Substitutions in a nanobody against a Microbacterium EAL domain-containing protein

Target, an EAL domain-containing protein from Microbacterium: MLPADELAADLREAVRHGDLFAVFQPLIDLATGRIVAVEGLCRWKRDHGGLVTPDTFIPLAEKLGLIHEVGRFMLDECLAAVDHWRSAGTPLDVSVNVSPTQLAAESFSTYVREELSRRELTASALTIEITESLPMPDIAAIVPRLNRLLALGIGVSLDDYGTGHASVDRLESIPVSELKLDRSLIQGDSRQVMRELIVAVERARERGLRIVAEGIETQAHLTLARDLRCD

Starting nanobody, numbered sequentially along the chain: EVQLVESGGGLVQAGGSLRLSCAASGRTDSIHSMGWFRQAPGKERTFVARIKWFSGRTYYADSVKGRFTISRDNAKNTVYLQMNSLKPEDTAIYYCAARAYHDDNSLKDYWGQGTQVTVSS

The predicted pose of the binder on its target:
């Protein structure tokens, strides 16, 4: 394992030289079986050490003040890919993970609006994902930003629901258009987990949110997602 | 698998220009980015320039900013490096590199054989 100082220097170099890359994970409509969207995921492959997980390098990018450049790179790559697929006859929507630091910058929403317009993409082609792990005070600071994105027609998704920080109360306090159920809720088999799922789905339905299930790996997981009426 | 073929190297006087080309073949629909690295005699290989395939964003080492320009022709799966105002310290073997998706969702790095650029004073 590399020392933190050496990893920080490597990350600065990687951002400066464009070493980060995007991979895309498909989102499947359960009713039709078709791929309807993709999630853009940031990856970093180091010259000498293999892949570094986002869980490691994203917090480091925030600490180093690099998160805006990383975020803009990801937005550019995701929108360019969507535009490319549309031109090739494969229209897909895209989701991009965005940090609170990026959302706090006024330039973020302006840049998003300009890029969507320049590419002639509808705002609904883009969904911004935020993690449920945000502390409650940070949520209050970003609510006006999220409302602005929703007003533009851009999707807002609450990611990683069920990892310990999210609650039904938090779901109700955040302006979103989509809820992503974490794999721990989908793959859990206790009656407590099932009750939590049912409550979360009911609250999301009351708000008209799109519901996405992560971590479907077995027939049992798929059956559960269908029983919950996930989209 | 991606194969890379460089061309355009040679001998040039200081202040002159060269244009390098790198054509990709094979599974080119999986290419994420392409770029150039160089290796001077007795030194390690260093980054020169990179271009992202979808977005077209370009990146340059500080030592070449303003003098070198990377560009791409996605239809021909070819990347170019326009080198202007060449200096003797630009003398090196220039390697084309590609980063492409593999079947197991991993990214693989591919390298060309290199082309010599020599800048005389």

Every structure and every effect on binding described here comes from computation, not experiment.

1. Q: In which direction does F54L push binding?

A: Upward, by prediction. In the binder's CDR2, Phe54 lies against the target's helical residues Ala80, Ala81 and His84. Leu54 keeps Ala81 and His84 but leaves Ala80, and binder His32 loses its hydrogen bond to the backbone of target Ala22. These losses do not explain the gain, though a smaller, more flexible side chain may fit the helix more comfortably. The variant becomes the incumbent, the best design so far.

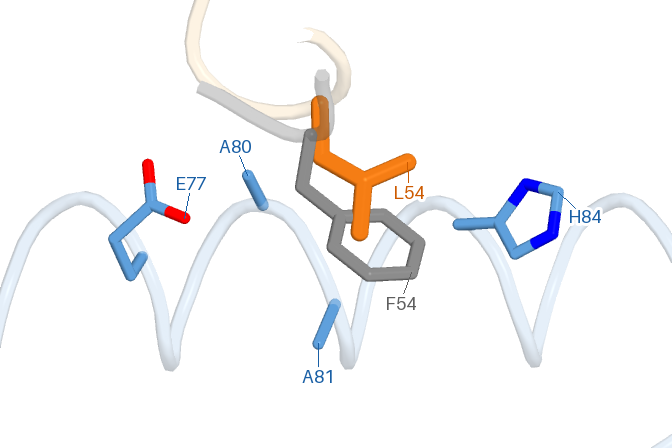
F54L beside target Glu77, Ala80, Ala81 and His84, with the old side chain gray, the new one orange and target residues blue. These views use one predicted model apiece and draw its polar contacts as dashes; the text goes by what most predictions agree on, which may be fewer bonds.

2. Q: Could you help me understand how Y59E affects recognition of the target?

A: Predicted recognition suffers greatly. Tyr59, in CDR2, rests against target His17 and Gly18, where a helix gives way to a loop. Glu59 cannot be placed reliably, so its contacts are unknown. Trading a broad ring for a carboxylate probably removes useful packing. The incumbent stays.

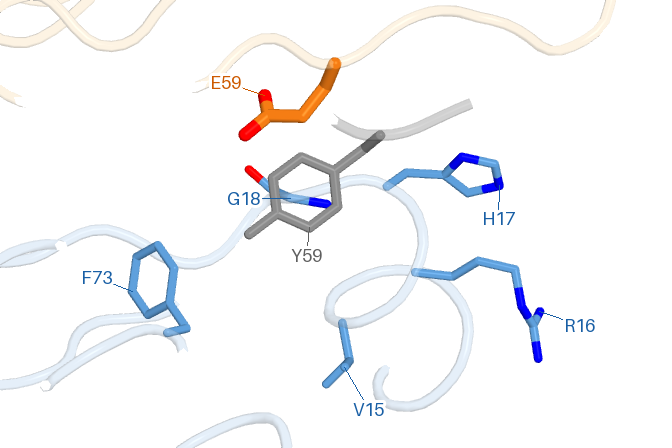
Y59E near target His17, Gly18 and Phe73.

3. Q: Is complex formation favoured or disfavoured by L107V?

A: Favoured, as modelled. Leucine and valine at this CDR3 position both touch Phe21 on a target strand, and both hydrogen-bond through their backbone to target Lys45. The unchanged contacts leave the cause open, although the shorter, beta-branched valine may steady the loop. L107V is carried forward.

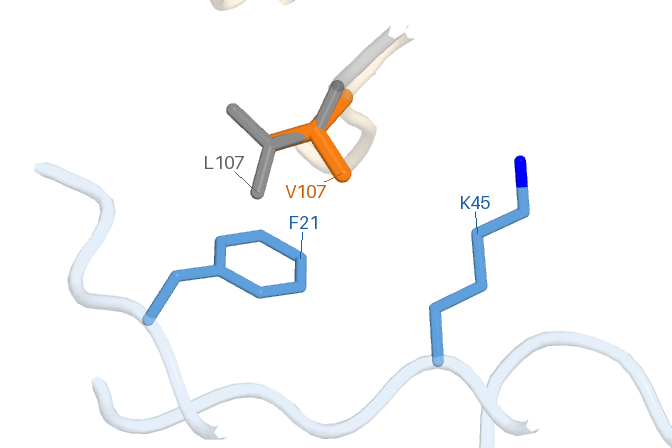
L107V with target Phe21 and Lys45.

4. Q: Compare the Y59W variant with the incumbent: which binds more tightly?

A: Neither; their computed binding is about equal. Trp59 covers target His17 and Gly18 as tyrosine does and also reaches Phe73, while binder Lys52 stops packing against Gly18. Another aromatic ring seems acceptable here, with the gain and loss perhaps cancelling. Tyr59 is retained.

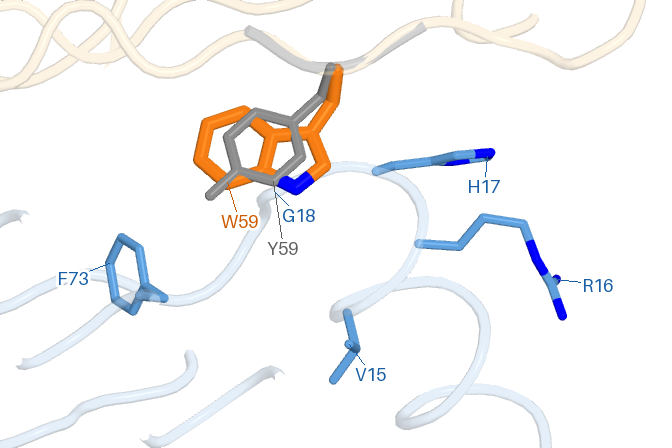
Y59W alongside target His17, Gly18 and Phe73.

5. Q: Which way does L54V move binding?

A: Downward, in the prediction. Leu54 reaches target Ala81 and His84, whereas Val54 meets only Ala80, and neighbouring binder Ser55 loses its packing against target Asp76. Valine is probably too short to reach the part of the helix that both leucine and phenylalanine cover. The incumbent keeps Leu54.

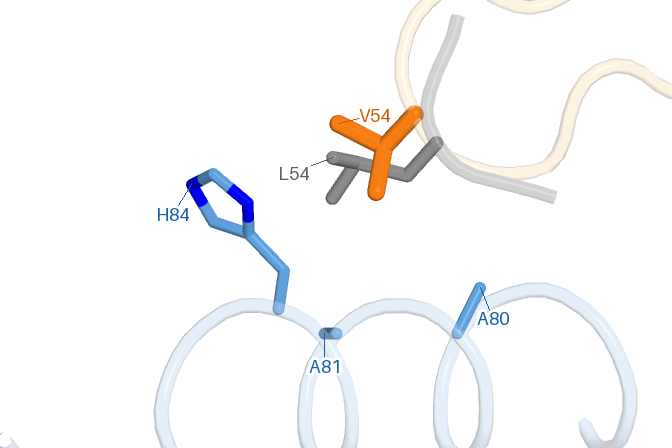
L54V beside target Ala80, Ala81 and His84.

6. Q: I wonder what Y59L does to the binder's recognition of the target?

A: Recognition is predicted to fall sharply. Leu59 still touches target His17 and Gly18, although binder Lys52 no longer lies against target Glu77. Hydrophobic contact alone appears insufficient at position 59, where a flat ring may fit the histidine and the exposed glycine backbone better than a branched chain. The substitution is dropped.

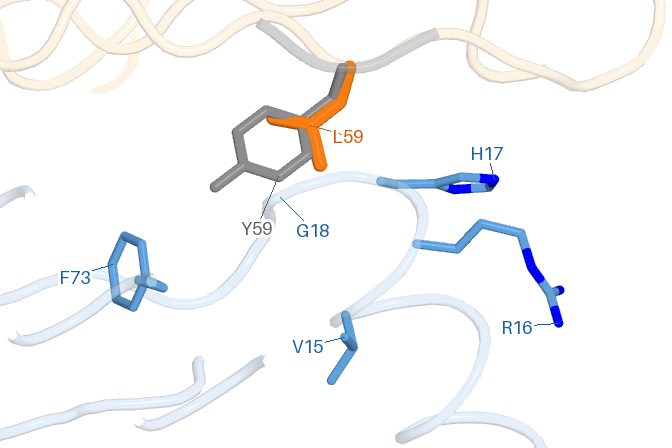
Y59L with target His17, Gly18 and Phe73.

7. Q: Does R57Q favour or disfavour formation of the complex?

A: Neither; modelled formation is essentially unaffected. Arg57 in CDR2 forms a salt bridge with Asp76 on the target helix. Gln57 instead packs against Asp76 and hydrogen-bonds to target Glu77, suggesting that a neutral polar group can serve this acidic patch about as well as a charged one. Arg57 remains.

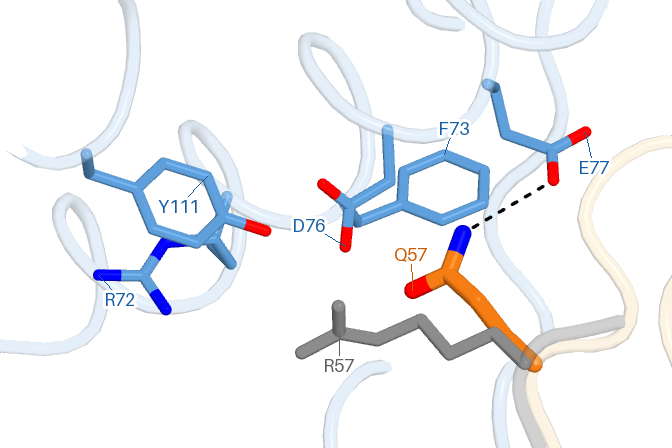
R57Q near target Phe73, Asp76 and Glu77.

8. Q: Between the H32W variant and the incumbent, which holds the target more tightly?

A: The incumbent is expected to. Its His32, in CDR1, touches target Phe21, and so does Trp32. The variant even adds a salt bridge from binder Arg99 to target Asp47 and packing of binder Tyr101 against target Val23. The contacts therefore do not account for the decline; the bulky indole may simply be awkward to accommodate. His32 is kept.

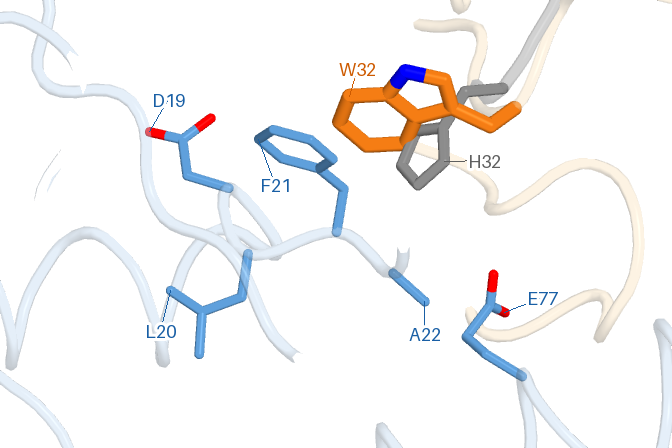
H32W beside target Asp19, Leu20, Phe21 and Ala22.

9. Q: In which direction does S106D shift binding?

A: Predicted binding goes up. Ser106 in CDR3 only grazes target Phe21, whereas Asp106 forms a salt bridge with Lys45 and rests against Leu51, both loop residues of the target. Binder Arg57 also gains contact with target Phe73. Placing a negative charge beside the lysine plausibly puts an underused position to work. S106D joins the incumbent.

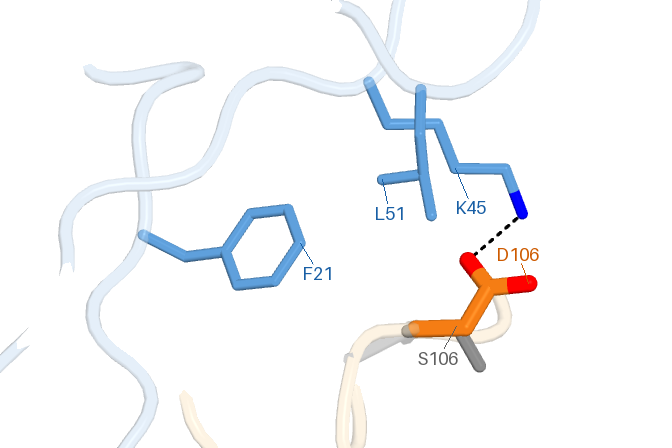
S106D with target Phe21, Lys45 and Leu51.

10. Q: Can you explain the effect of N105D on recognition of the target?

A: Computed recognition looks much the same. Asn105 in CDR3 hydrogen-bonds to Arg43 on a target strand, and Asp105 turns that contact into a salt bridge. The added attraction may be offset by the cost of stripping water from a charge, or by repulsion from binder Asp104 and Asp106. The incumbent retains Asn105.

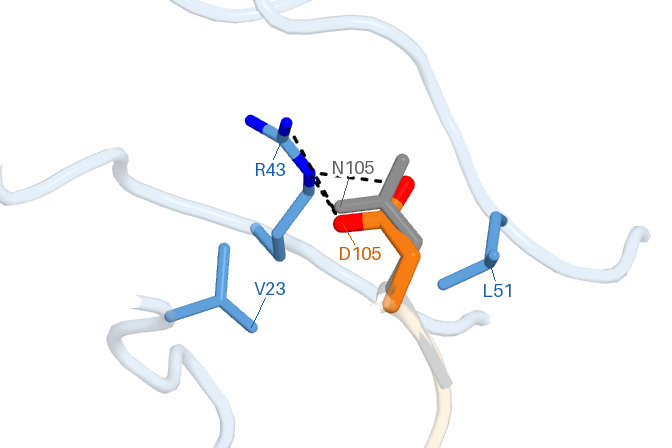
N105D near target Val23, Arg43 and Leu51.

11. Q: Is association with the target favoured or disfavoured by Y59V?

A: Strongly disfavoured, according to the prediction. Val59 keeps tyrosine's contact with target His17 but loses Gly18. Since glutamate and leucine also do badly while tryptophan is tolerated, the likeliest reading is that this position needs a large aromatic face. Tyr59 stays in place.

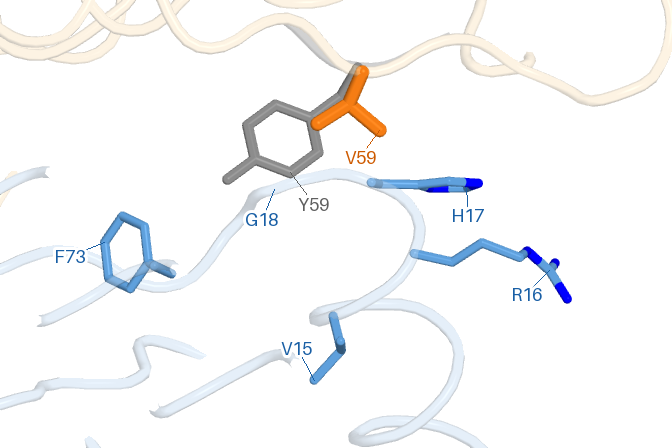
Y59V beside target His17, Gly18 and Phe73.

12. Q: Set the S55F variant against the incumbent: which binds more tightly?

A: The incumbent, by a wide predicted margin. Ser55 in CDR2 sits against target Asp76 and Glu77 and hydrogen-bonds to Glu77. Phe55 gives these up for target Ala80, Ala81 and His84. Binder Leu54 loses Ala81, and binder Lys52 loses its packing with target Phe73 and Glu77. A new salt bridge from binder Arg99 to target Asp19 and contact between binder Val107 and target Lys45 do not compensate. The ring probably crowds its neighbours as well as removing a polar partner for the acidic patch, and it is not adopted.

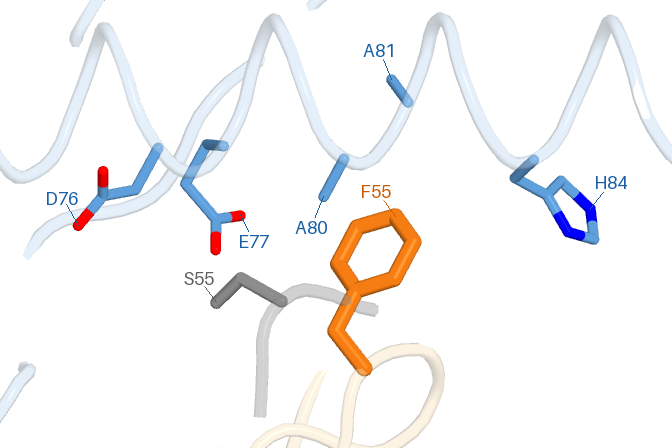
S55F with target Asp76, Glu77, Ala80, Ala81 and His84.

13. Q: Which way does D104W push binding?

A: Upward, as computed. Asp104 in CDR3 scarcely reaches Val23 on a target strand, while Trp104 packs against it. A broad, largely nonpolar indole is probably a better partner for valine than a carboxylate is. This variant becomes the incumbent.

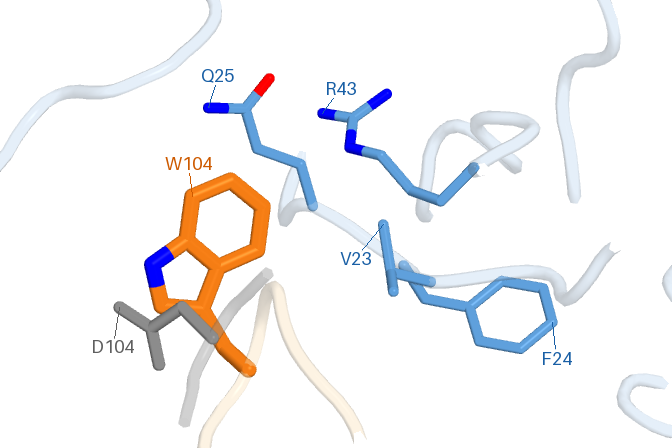
D104W near target Val23, Phe24, Gln25 and Arg43.

14. Q: How does H102I affect the binder's recognition of the target?

A: Predicted recognition is essentially unchanged. Neither histidine nor isoleucine at this CDR3 position makes lasting contact with the target, which is probably why the change in chemistry matters so little. His102 is retained.

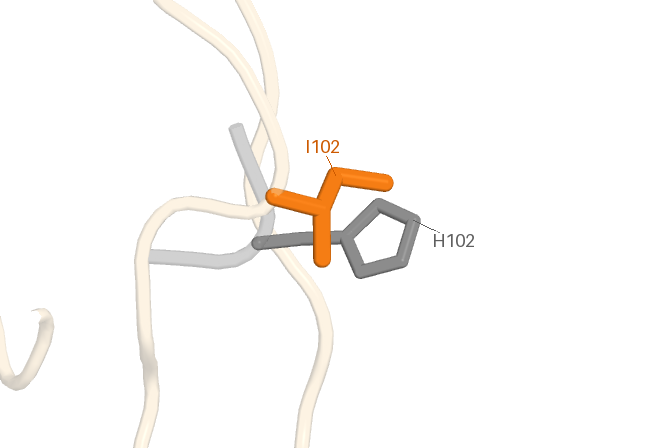
H102I, with no target residue close enough to be drawn.

The best design overall is F54L/D104W/S106D/L107V. It is predicted to bind far better than the starting nanobody, and its interface is modelled with confidence.

Final sequence: EVQLVESGGGLVQAGGSLRLSCAASGRTDSIHSMGWFRQAPGKERTFVARIKWLSGRTYYADSVKGRFTISRDNAKNTVYLQMNSLKPEDTAIYYCAARAYHDWNDVKDYWGQGTQVTVSS

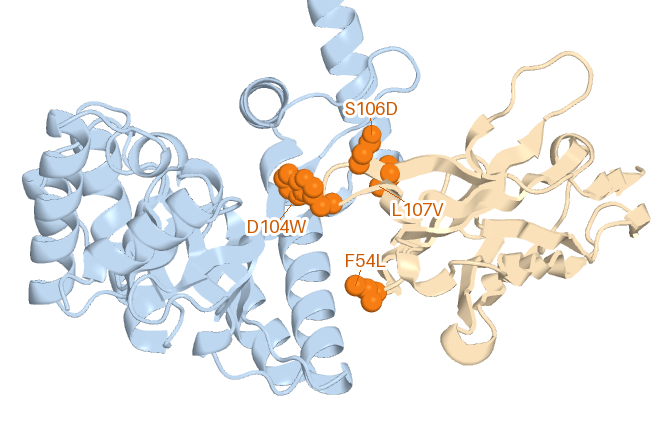
The whole final complex, with the target pale blue, the binder pale orange and side chains that differ from the start as orange spheres.

In the binder's CDR2, the predictions favour an aromatic residue at position 59, tyrosine or tryptophan, over target His17 and Gly18. They prefer leucine to phenylalanine or valine at 54, against target Ala81 and His84. Facing the target's acidic Asp76 and Glu77, small polar serine suits position 55, and either arginine or glutamine suits 57. Binder Arg50, Lys52 and Arg99 hydrogen-bond to the target backbone from His17 to Leu20, and Arg50 pairs with Asp19, though no variant tests these positions.

In CDR3, the predictions favour tryptophan at 104 against target Val23, aspartate at 106 beside target Lys45, and compact valine at 107 on target Phe21. Asparagine or aspartate serves at 105, opposite target Arg43. The substitutions to avoid, on these predictions, are those that remove the ring at 59, shorten 54 to valine, or put a bulky aromatic side chain at 55 or 32, even when new contacts appear elsewhere.